The target is a HipA N-terminal subdomain 1 domain-containing protein.

Target sequence: MKNIFRTADVYVYNNFAGKLSETDEGYSFSYDKTYIKASNHPVSLTLPIREEPYKSKTLFSFFDGLIPEGWLLDIVSRNWKIDPKDRFALLLVACKDPIGNVSIREEKI

Starting minibinder sequence: GIREKFVALAVKIFQLASHIYNYPDSEYVEMEVEKIREYIEKLRELKEKVKDEELREKIEEIRRYSEEFLKNPEGFEEFEDNFKRVLLN

Predicted starting complex, target first:
């Protein structure tokens, strides 16, 4: 069993789309079953809708592309005291409100 | 705190402005412009709660540059330089 360190809820137009998890082997993304059954658009063309989880050793390119770069990354990392290598934490902070139609929120427990 | 909230709003405005500038034909542009207007108003409300004059000045500068961007998005390079100056200072 893989250890899950952190999990985030992924929304598209305020519709819950799935869960993105940081694990000891990398990252996992799973679409929500209700989201799949509703014939919604995928979060990215690189992550087509399917029931099986996606797994990757590095943050999926779609999500990584939402993280600020350059001087803005410096501002974010300094203001919230986040290691720039902690891509998961940066994603949570930078994408809490939607950019385009996607937002990333801390998992509700 | 208040300084973190100011920085968060400024970061959100910049991300949206950058997206509008790079994808001006996107179907999301009008929604993103509206979001920037909402954040400009939140900056105005935040400024009214701030007593520190230096921070009040920074908030007003970011509001003004944001409004200028909405009037002329082609001026994004100057907009970026101004945001960088205020936020890194």
């Amino acid at each position: 069993m893989k250890n899950i360190f952190r999990t985030a809820d992924v929304y598209v137009y305020n519709n819950f789309a799935g869960k993105l998890s940081e694990t000891d082997e990398g990252y996992s993304f799973s679409y929500d079953k209700t989201y799949i059954k509703a014939s919604n658009h995928p979060v990215s063309l690189t992550l087509p809708i399917r029931e099986e989880p996606y797994k990757s050793k590095t943050l999926f390119s779609f999500f990584d592309g939402l993280i600020p770069e350059g001087w803005l990354l410096d501002i974010v990392s300094r203001n919230w005291k986040i290691d720039p290598k902690d891509r998961f934490a940066l994603l949570l902070v930078a994408c809490k409100d939607p950019i385009g139609n996607v937002s990333i929120r801390e998992e509700k427990i | 705190g208040i300084r973190e909230k100011f920085v968060a709003l400024a970061v959100k405005i910049f991300q949206l402005a950058s997206h509008i500038y790079n994808y001006p034909d996107s179907e999301y542009v009008e929604m993103e412009v509206e979001k920037i207007r909402e954040y400009i108003e939140k900056l105005r409300e935040l400024k009214e709660k701030v007593k520190d004059e230096e921070l009040r000045e920074k908030i007003e500068e970011i509001r003004r540059y944001s409004e200028e961007f909405l009037k002329n998005p082609e001026g994004f390079e100057e907009f970026e330089d101004n945001f960088k100056r205020v936020l890194l200072n």

All structures and binding effects here are computed, and experiments might show something different.

## Variant 1: Y28->F/M31->R/K84->E

In the starting binder, Y28 on helix 2 lies against target Y13 and N101 and hydrogen-bonds to the latter. Nearby M31 grazes target G100, while K84 on helix 4 rests on target W71. With the three substitutions, predicted affinity rises, and this variant becomes the template for further changes.

F28 gives up the hydrogen bond but covers target Y13, G100 and N101. R31 bonds to the target backbone at G100, and E84 stays on W71. Arginine is well suited to donating hydrogen bonds to an exposed loop backbone, though no single substitution can be credited.

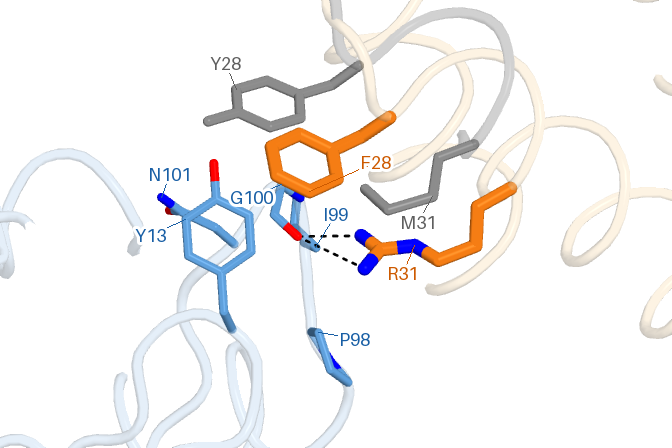
Y28->F and M31->R beside target Y13 and P98 to N101, with old side chains gray, new ones orange and target residues blue. Here and below, any dashes link polar atoms that lie close in one sampled model; the text goes by what most predictions agree on, which may be fewer bonds.

## Variant 2: F14->V/E84->R

F14, on binder helix 1, touches target W71 and L72, and binder E84 also meets W71. The pair ranks worse, so the template stays. R84 still reaches the tryptophan, but V14 retains only L72, which suggests that valine is too short to span this patch.

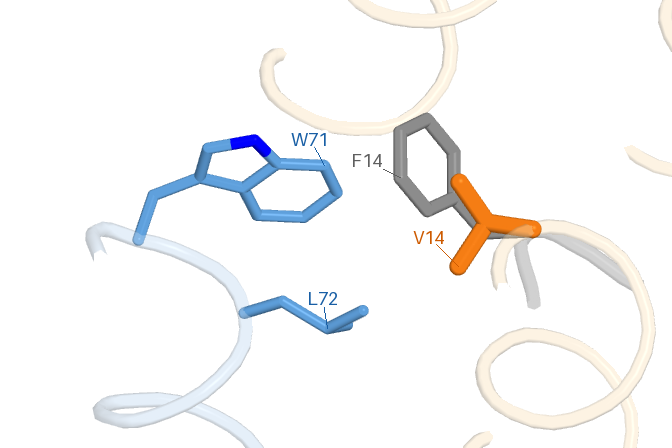
F14->V with target W71 and L72.

## Variant 3: F14->D

Aspartate now replaces the same phenylalanine against target W71 and L72. Predicted affinity is about the same, and the template keeps F14. D14 touches both target residues, although binder E80 loses its hydrogen bond to W71. A charge is surprisingly well tolerated on this hydrophobic surface, so an aromatic ring seems dispensable here.

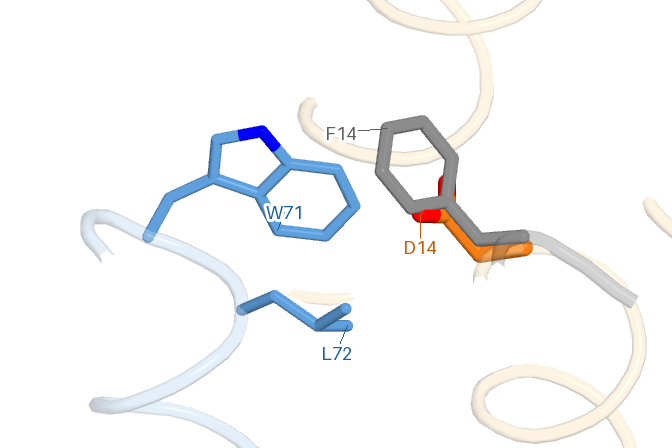
F14->D beside target W71 and L72.

## Variant 4: F83->Y

This substitution adds a hydroxyl to F83, a helix 4 residue that leans on target W71. The variant ranks level with the template and is not kept. Y83 only brushes the tryptophan, suggesting that close contact from this position contributes little.

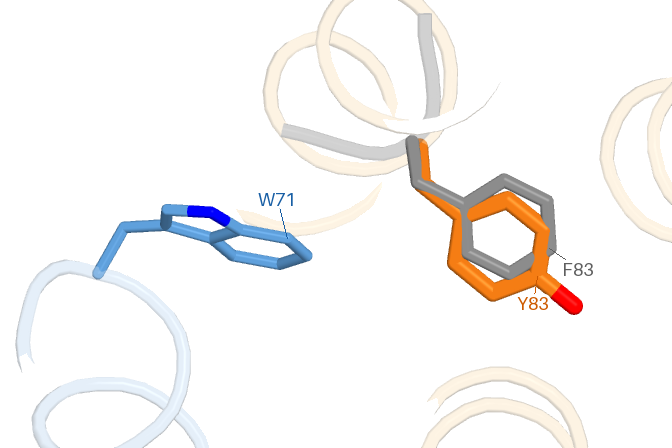
F83->Y near target W71.

## Variant 5: E4->D/A8->F

Early in binder helix 1, E4 contacts target N79 and makes a backbone hydrogen bond with it, while A8 sits against target W80. The modelled interaction gets weaker, and both substitutions are dropped.

D4 merely skims N79 and W80, and F8 remains on W80. Further along the helix, K12 loses its salt bridge to target D97 and takes over from Q15 in bonding to the backbone of target A94. The bulky ring may displace the helix, but the shorter acid could also be responsible.

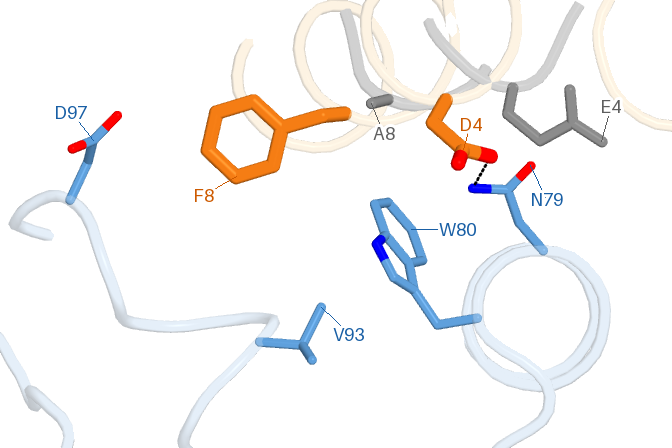
A8->F and E4->D with target N79, W80, V93 and D97.

## Variant 6: Q15->R/Y23->H

Q15, on helix 1, hydrogen-bonds to the backbone of target A94 and touches I99. Y23, in a binder loop, has no lasting contact with the target. This variant outperforms the template in silico and replaces it.

R15 bonds to the target backbone at L66 and A94 and lies along L72, A94 and I99, while H23 stays out of the interface. Arginine is therefore the likelier contributor, although it is not tested alone. Its long aliphatic stem can rest on hydrophobic side chains while its guanidinium reaches backbone carbonyls.

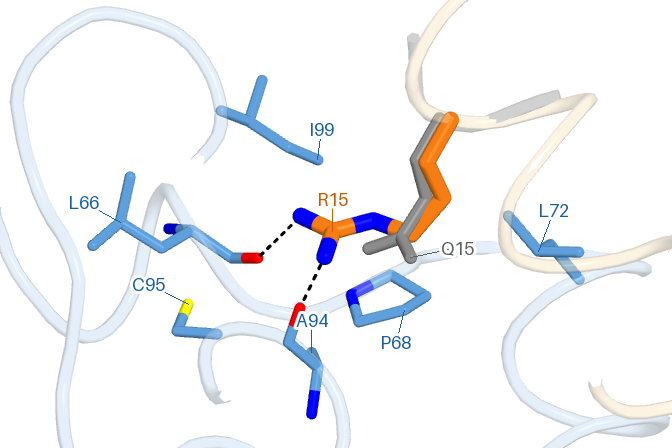
Q15->R among target L66, P68, L72, A94, C95 and I99.

## Variant 7: F14->I

Isoleucine takes the place of the F14 ring on target W71 and L72. The ranking hardly moves, and F14 stays. I14 holds both contacts, though binder E80 leaves W71 and R15 leaves L72. Like aspartate and unlike valine, isoleucine still reaches the target tryptophan, which may matter more than its exact chemistry.

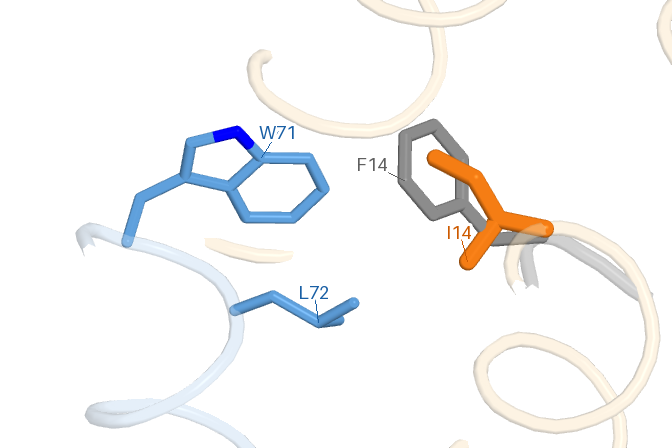
F14->I against target W71 and L72.

## Variant 8: E84->R

The charge of binder E84, which lies against target W71, is reversed on its own. The change is computed to be neutral and is not carried forward. R84 keeps the contact, as lysine and glutamate do, probably through the methylene groups all three share. This points to F14->V as the liability in variant 2, although the template has since changed.

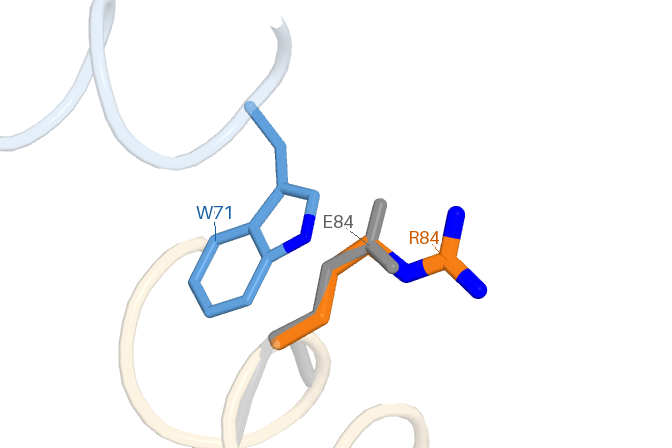
E84->R next to target W71.

## Variant 9: L88->K

Near the end of helix 4, L88 makes a hydrophobic contact with target I75. Lysine here leaves predicted affinity essentially unchanged, and the template stands. K88 has only glancing contact with target I75 and R78, so the leucine's packing appears to add little.

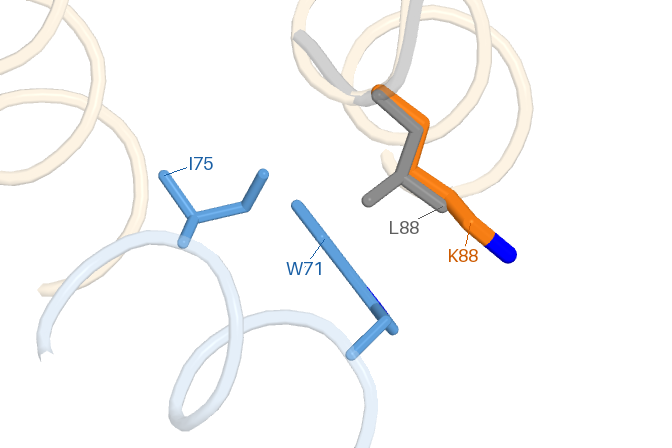
L88->K with target W71 and I75.

## Variant 10: E4->D/R15->S/L87->F

In the template, E4 meets target N79, R15 bonds to the target backbone at L66 and A94, and L87 lies across target W71 and I75. The triple substitution ranks far worse and is discarded.

The binder can no longer be placed reliably on the target, so the new contacts cannot be read. Serine is much too short to reproduce the reach of R15, making it a plausible cause. However, E4->D also appears in the weaker variant 5, and a ring at position 87 might crowd the target.

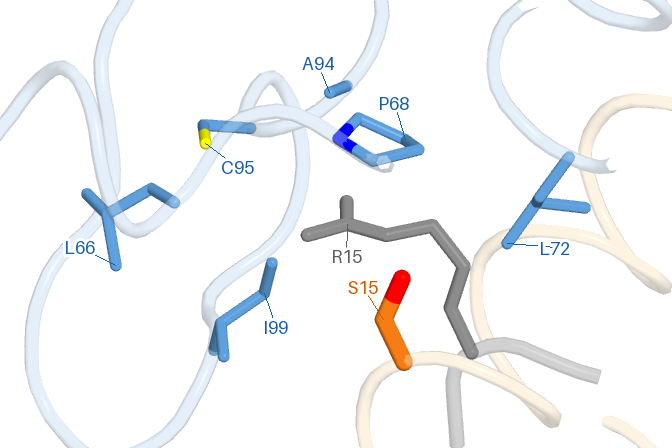
R15->S with target L66, P68, L72, A94, C95 and I99.

## Variant 11: F83->W

Binder F83, only lightly in touch with target W71 in this template, becomes tryptophan. The substitution is computed to be unfavorable and is left behind. W83 gains no firmer contact, while binder V11 loses target V76 and W80, and E80 loses its hydrogen bond to W71. Since tyrosine is tolerated, the larger indole may be disturbing the seating of the neighboring helices.

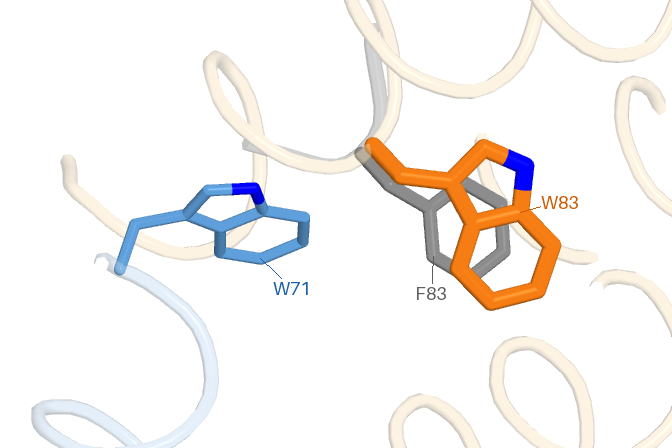
F83->W near target W71.

## Variant 12: H19->L/F28->Q/Y39->K

Binder H19 touches target I99, F28 covers target Y13, G100 and N101, and Y39 hydrogen-bonds to target D97. Predicted affinity falls with these substitutions, so the template is retained.

L19 still meets I99 and K39 forms a salt bridge with D97, but Q28 makes no persistent contact. Binder E4 also lets go of target N79. Losing the flat ring against the target loop is the most evident explanation, though the three effects are not separated.

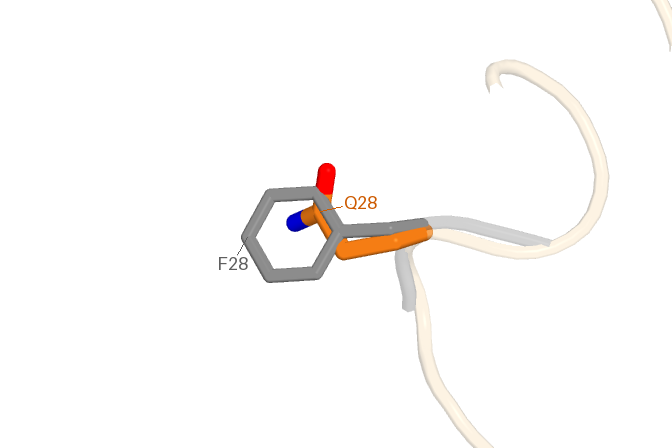
F28->Q, with the old binder overlaid on the new pose and no target residue near enough to draw.

## Variant 13: L88->A

Binder L88, on target I75, is trimmed to alanine. The modelled interaction is about as strong as before, and leucine remains in the template. A88 scarcely reaches target I75 and R78. Together with the lysine result, this suggests a permissive position at the rim of the interface.

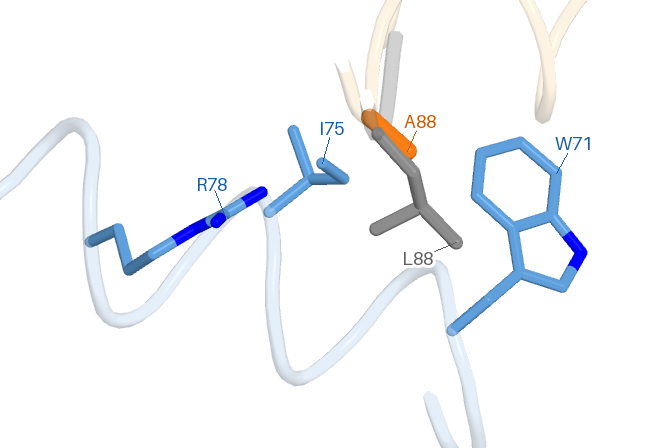
L88->A with target W71, I75 and R78.

## Variant 14: E32->N

E32, on helix 2, hydrogen-bonds to the backbone of target G100. With asparagine the modelled interaction gets stronger, and this variant becomes the template.

N32 bonds to the backbone of target I99 instead. Binder R15, L16 and E27 gain packing against target P68, I99 and Y13, respectively, while V11 loses target W80 and Y39 loses its bond to target D97. Here the gain belongs to one substitution. A shorter, neutral amide that can both donate and accept hydrogen bonds may let the binder settle closer to this loop.

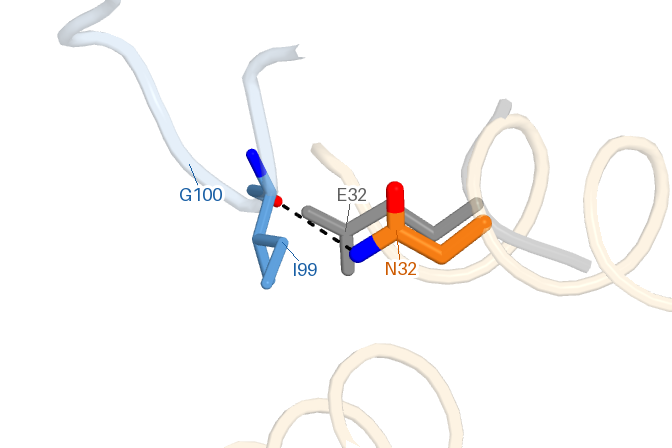
E32->N beside target I99 and G100.

## Variant 15: E84->M/L87->V/L88->Y

All three positions lie on helix 4, where E84 touches target W71, L88 touches target I75, and L87 touches both. The combination performs much like the template in silico and is not adopted.

M84 stays on W71 and V87 keeps only I75. Y88 spreads across target W71, D74, I75 and R78, hydrogen-bonding to D74. Elsewhere, binder K35 and E80 lose their hydrogen bonds to the target. Gains and losses may cancel, or extra contact at this rim may simply count for little.

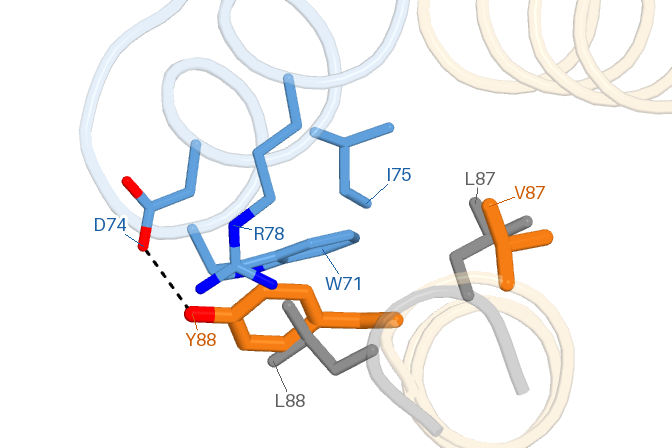
L88->Y and L87->V with target W71, D74, I75 and R78.

## Variant 16: E27->D/R31->K

E27, in the loop before binder helix 2, rests against target Y13 and hydrogen-bonds to it. R31 bonds to the target backbone at I99 and G100. Both substitutions preserve charge. The variant underperforms in silico and is set aside.

Neither D27 nor K31 keeps a stable hold on the target. Reach and hydrogen-bond geometry thus seem to matter beyond charge, since aspartate is shorter and lysine lacks the broad guanidinium. Either or both could account for the loss.

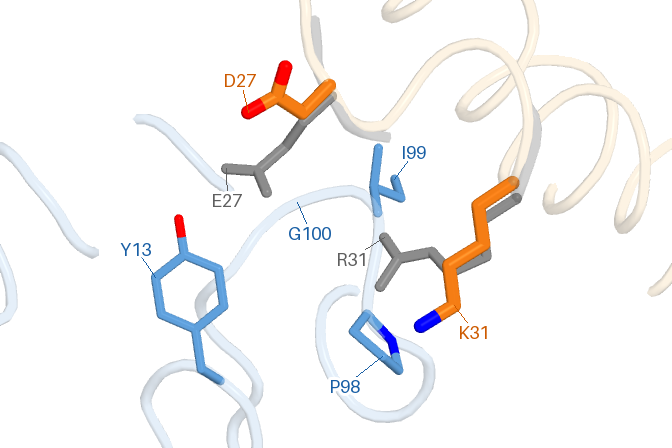
R31->K and E27->D with target Y13, P98, I99 and G100.

## Variant 17: L16->F/F28->A

Binder L16 contacts target I99, and F28 lies over target Y13, G100 and N101. Changing both ranks worse, leaving the template as it is.

F16 maintains the I99 contact, but A28 reaches only G100. Binder E27 also loses its packing against Y13, and K35 its bond to the backbone of target P98. As in variant 12, removing the ring at position 28 is the likely cost, although neither variant isolates it.

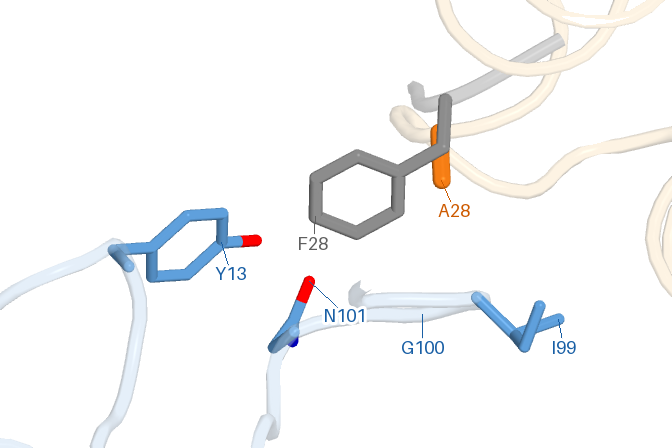
F28->A with target Y13, I99, G100 and N101.

## What the predictions favor

The best design is variant 14, which carries Y28->F/M31->R/K84->E, Q15->R/Y23->H and E32->N. It ranks far better than the starting binder, and its interface is predicted with confidence.

Final sequence: GIREKFVALAVKIFRLASHIYNHPDSEFVERNVEKIREYIEKLRELKEKVKDEELREKIEEIRRYSEEFLKNPEGFEEFEDNFERVLLN

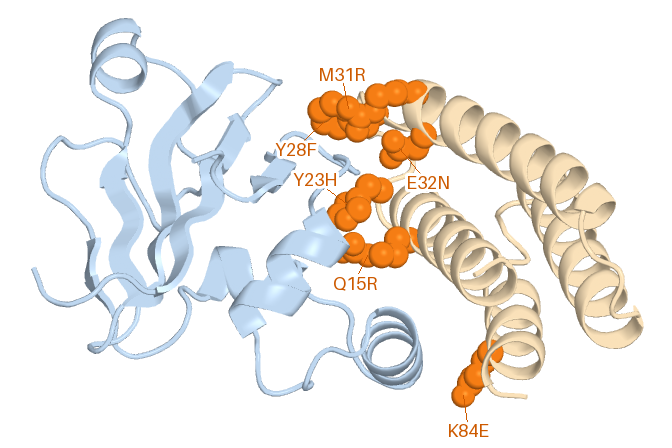
The final complex, with the target pale blue, the binder pale orange and side chains that differ from the start as orange spheres.

The predictions favor a binder that hydrogen-bonds to the target's exposed backbone while covering the side chains beside it. On the binder, this means arginine at 15 to reach target L66 and A94, and arginine at 31 with a short neutral amide at 32 for target I99 and G100. An aromatic ring at 28 and glutamate at 27 engage target Y13, while binder K12 and K35 meet target D97 and P98. Of these preferences, only asparagine at 32 rests on a single substitution.

The target's helical surface, from W71 to W80, is covered by largely nonpolar binder residues, including V7, A8, V11, F14 and L87. Position 14 appears to accept varied chemistry provided it reaches target W71. Positions 84 and 88 are tolerant, with no clear predicted gain attributable to either.

The predictions argue against tryptophan at binder position 83. From combined substitutions, and so less certainly, they also discourage shortening R15, removing the ring at 28, placing valine at 14, and pairing a shorter acid at 4 with a bulky ring at 8. Even the conservative pair E27->D/R31->K lowers predicted affinity, so side-chain length and shape are worth preserving there along with charge.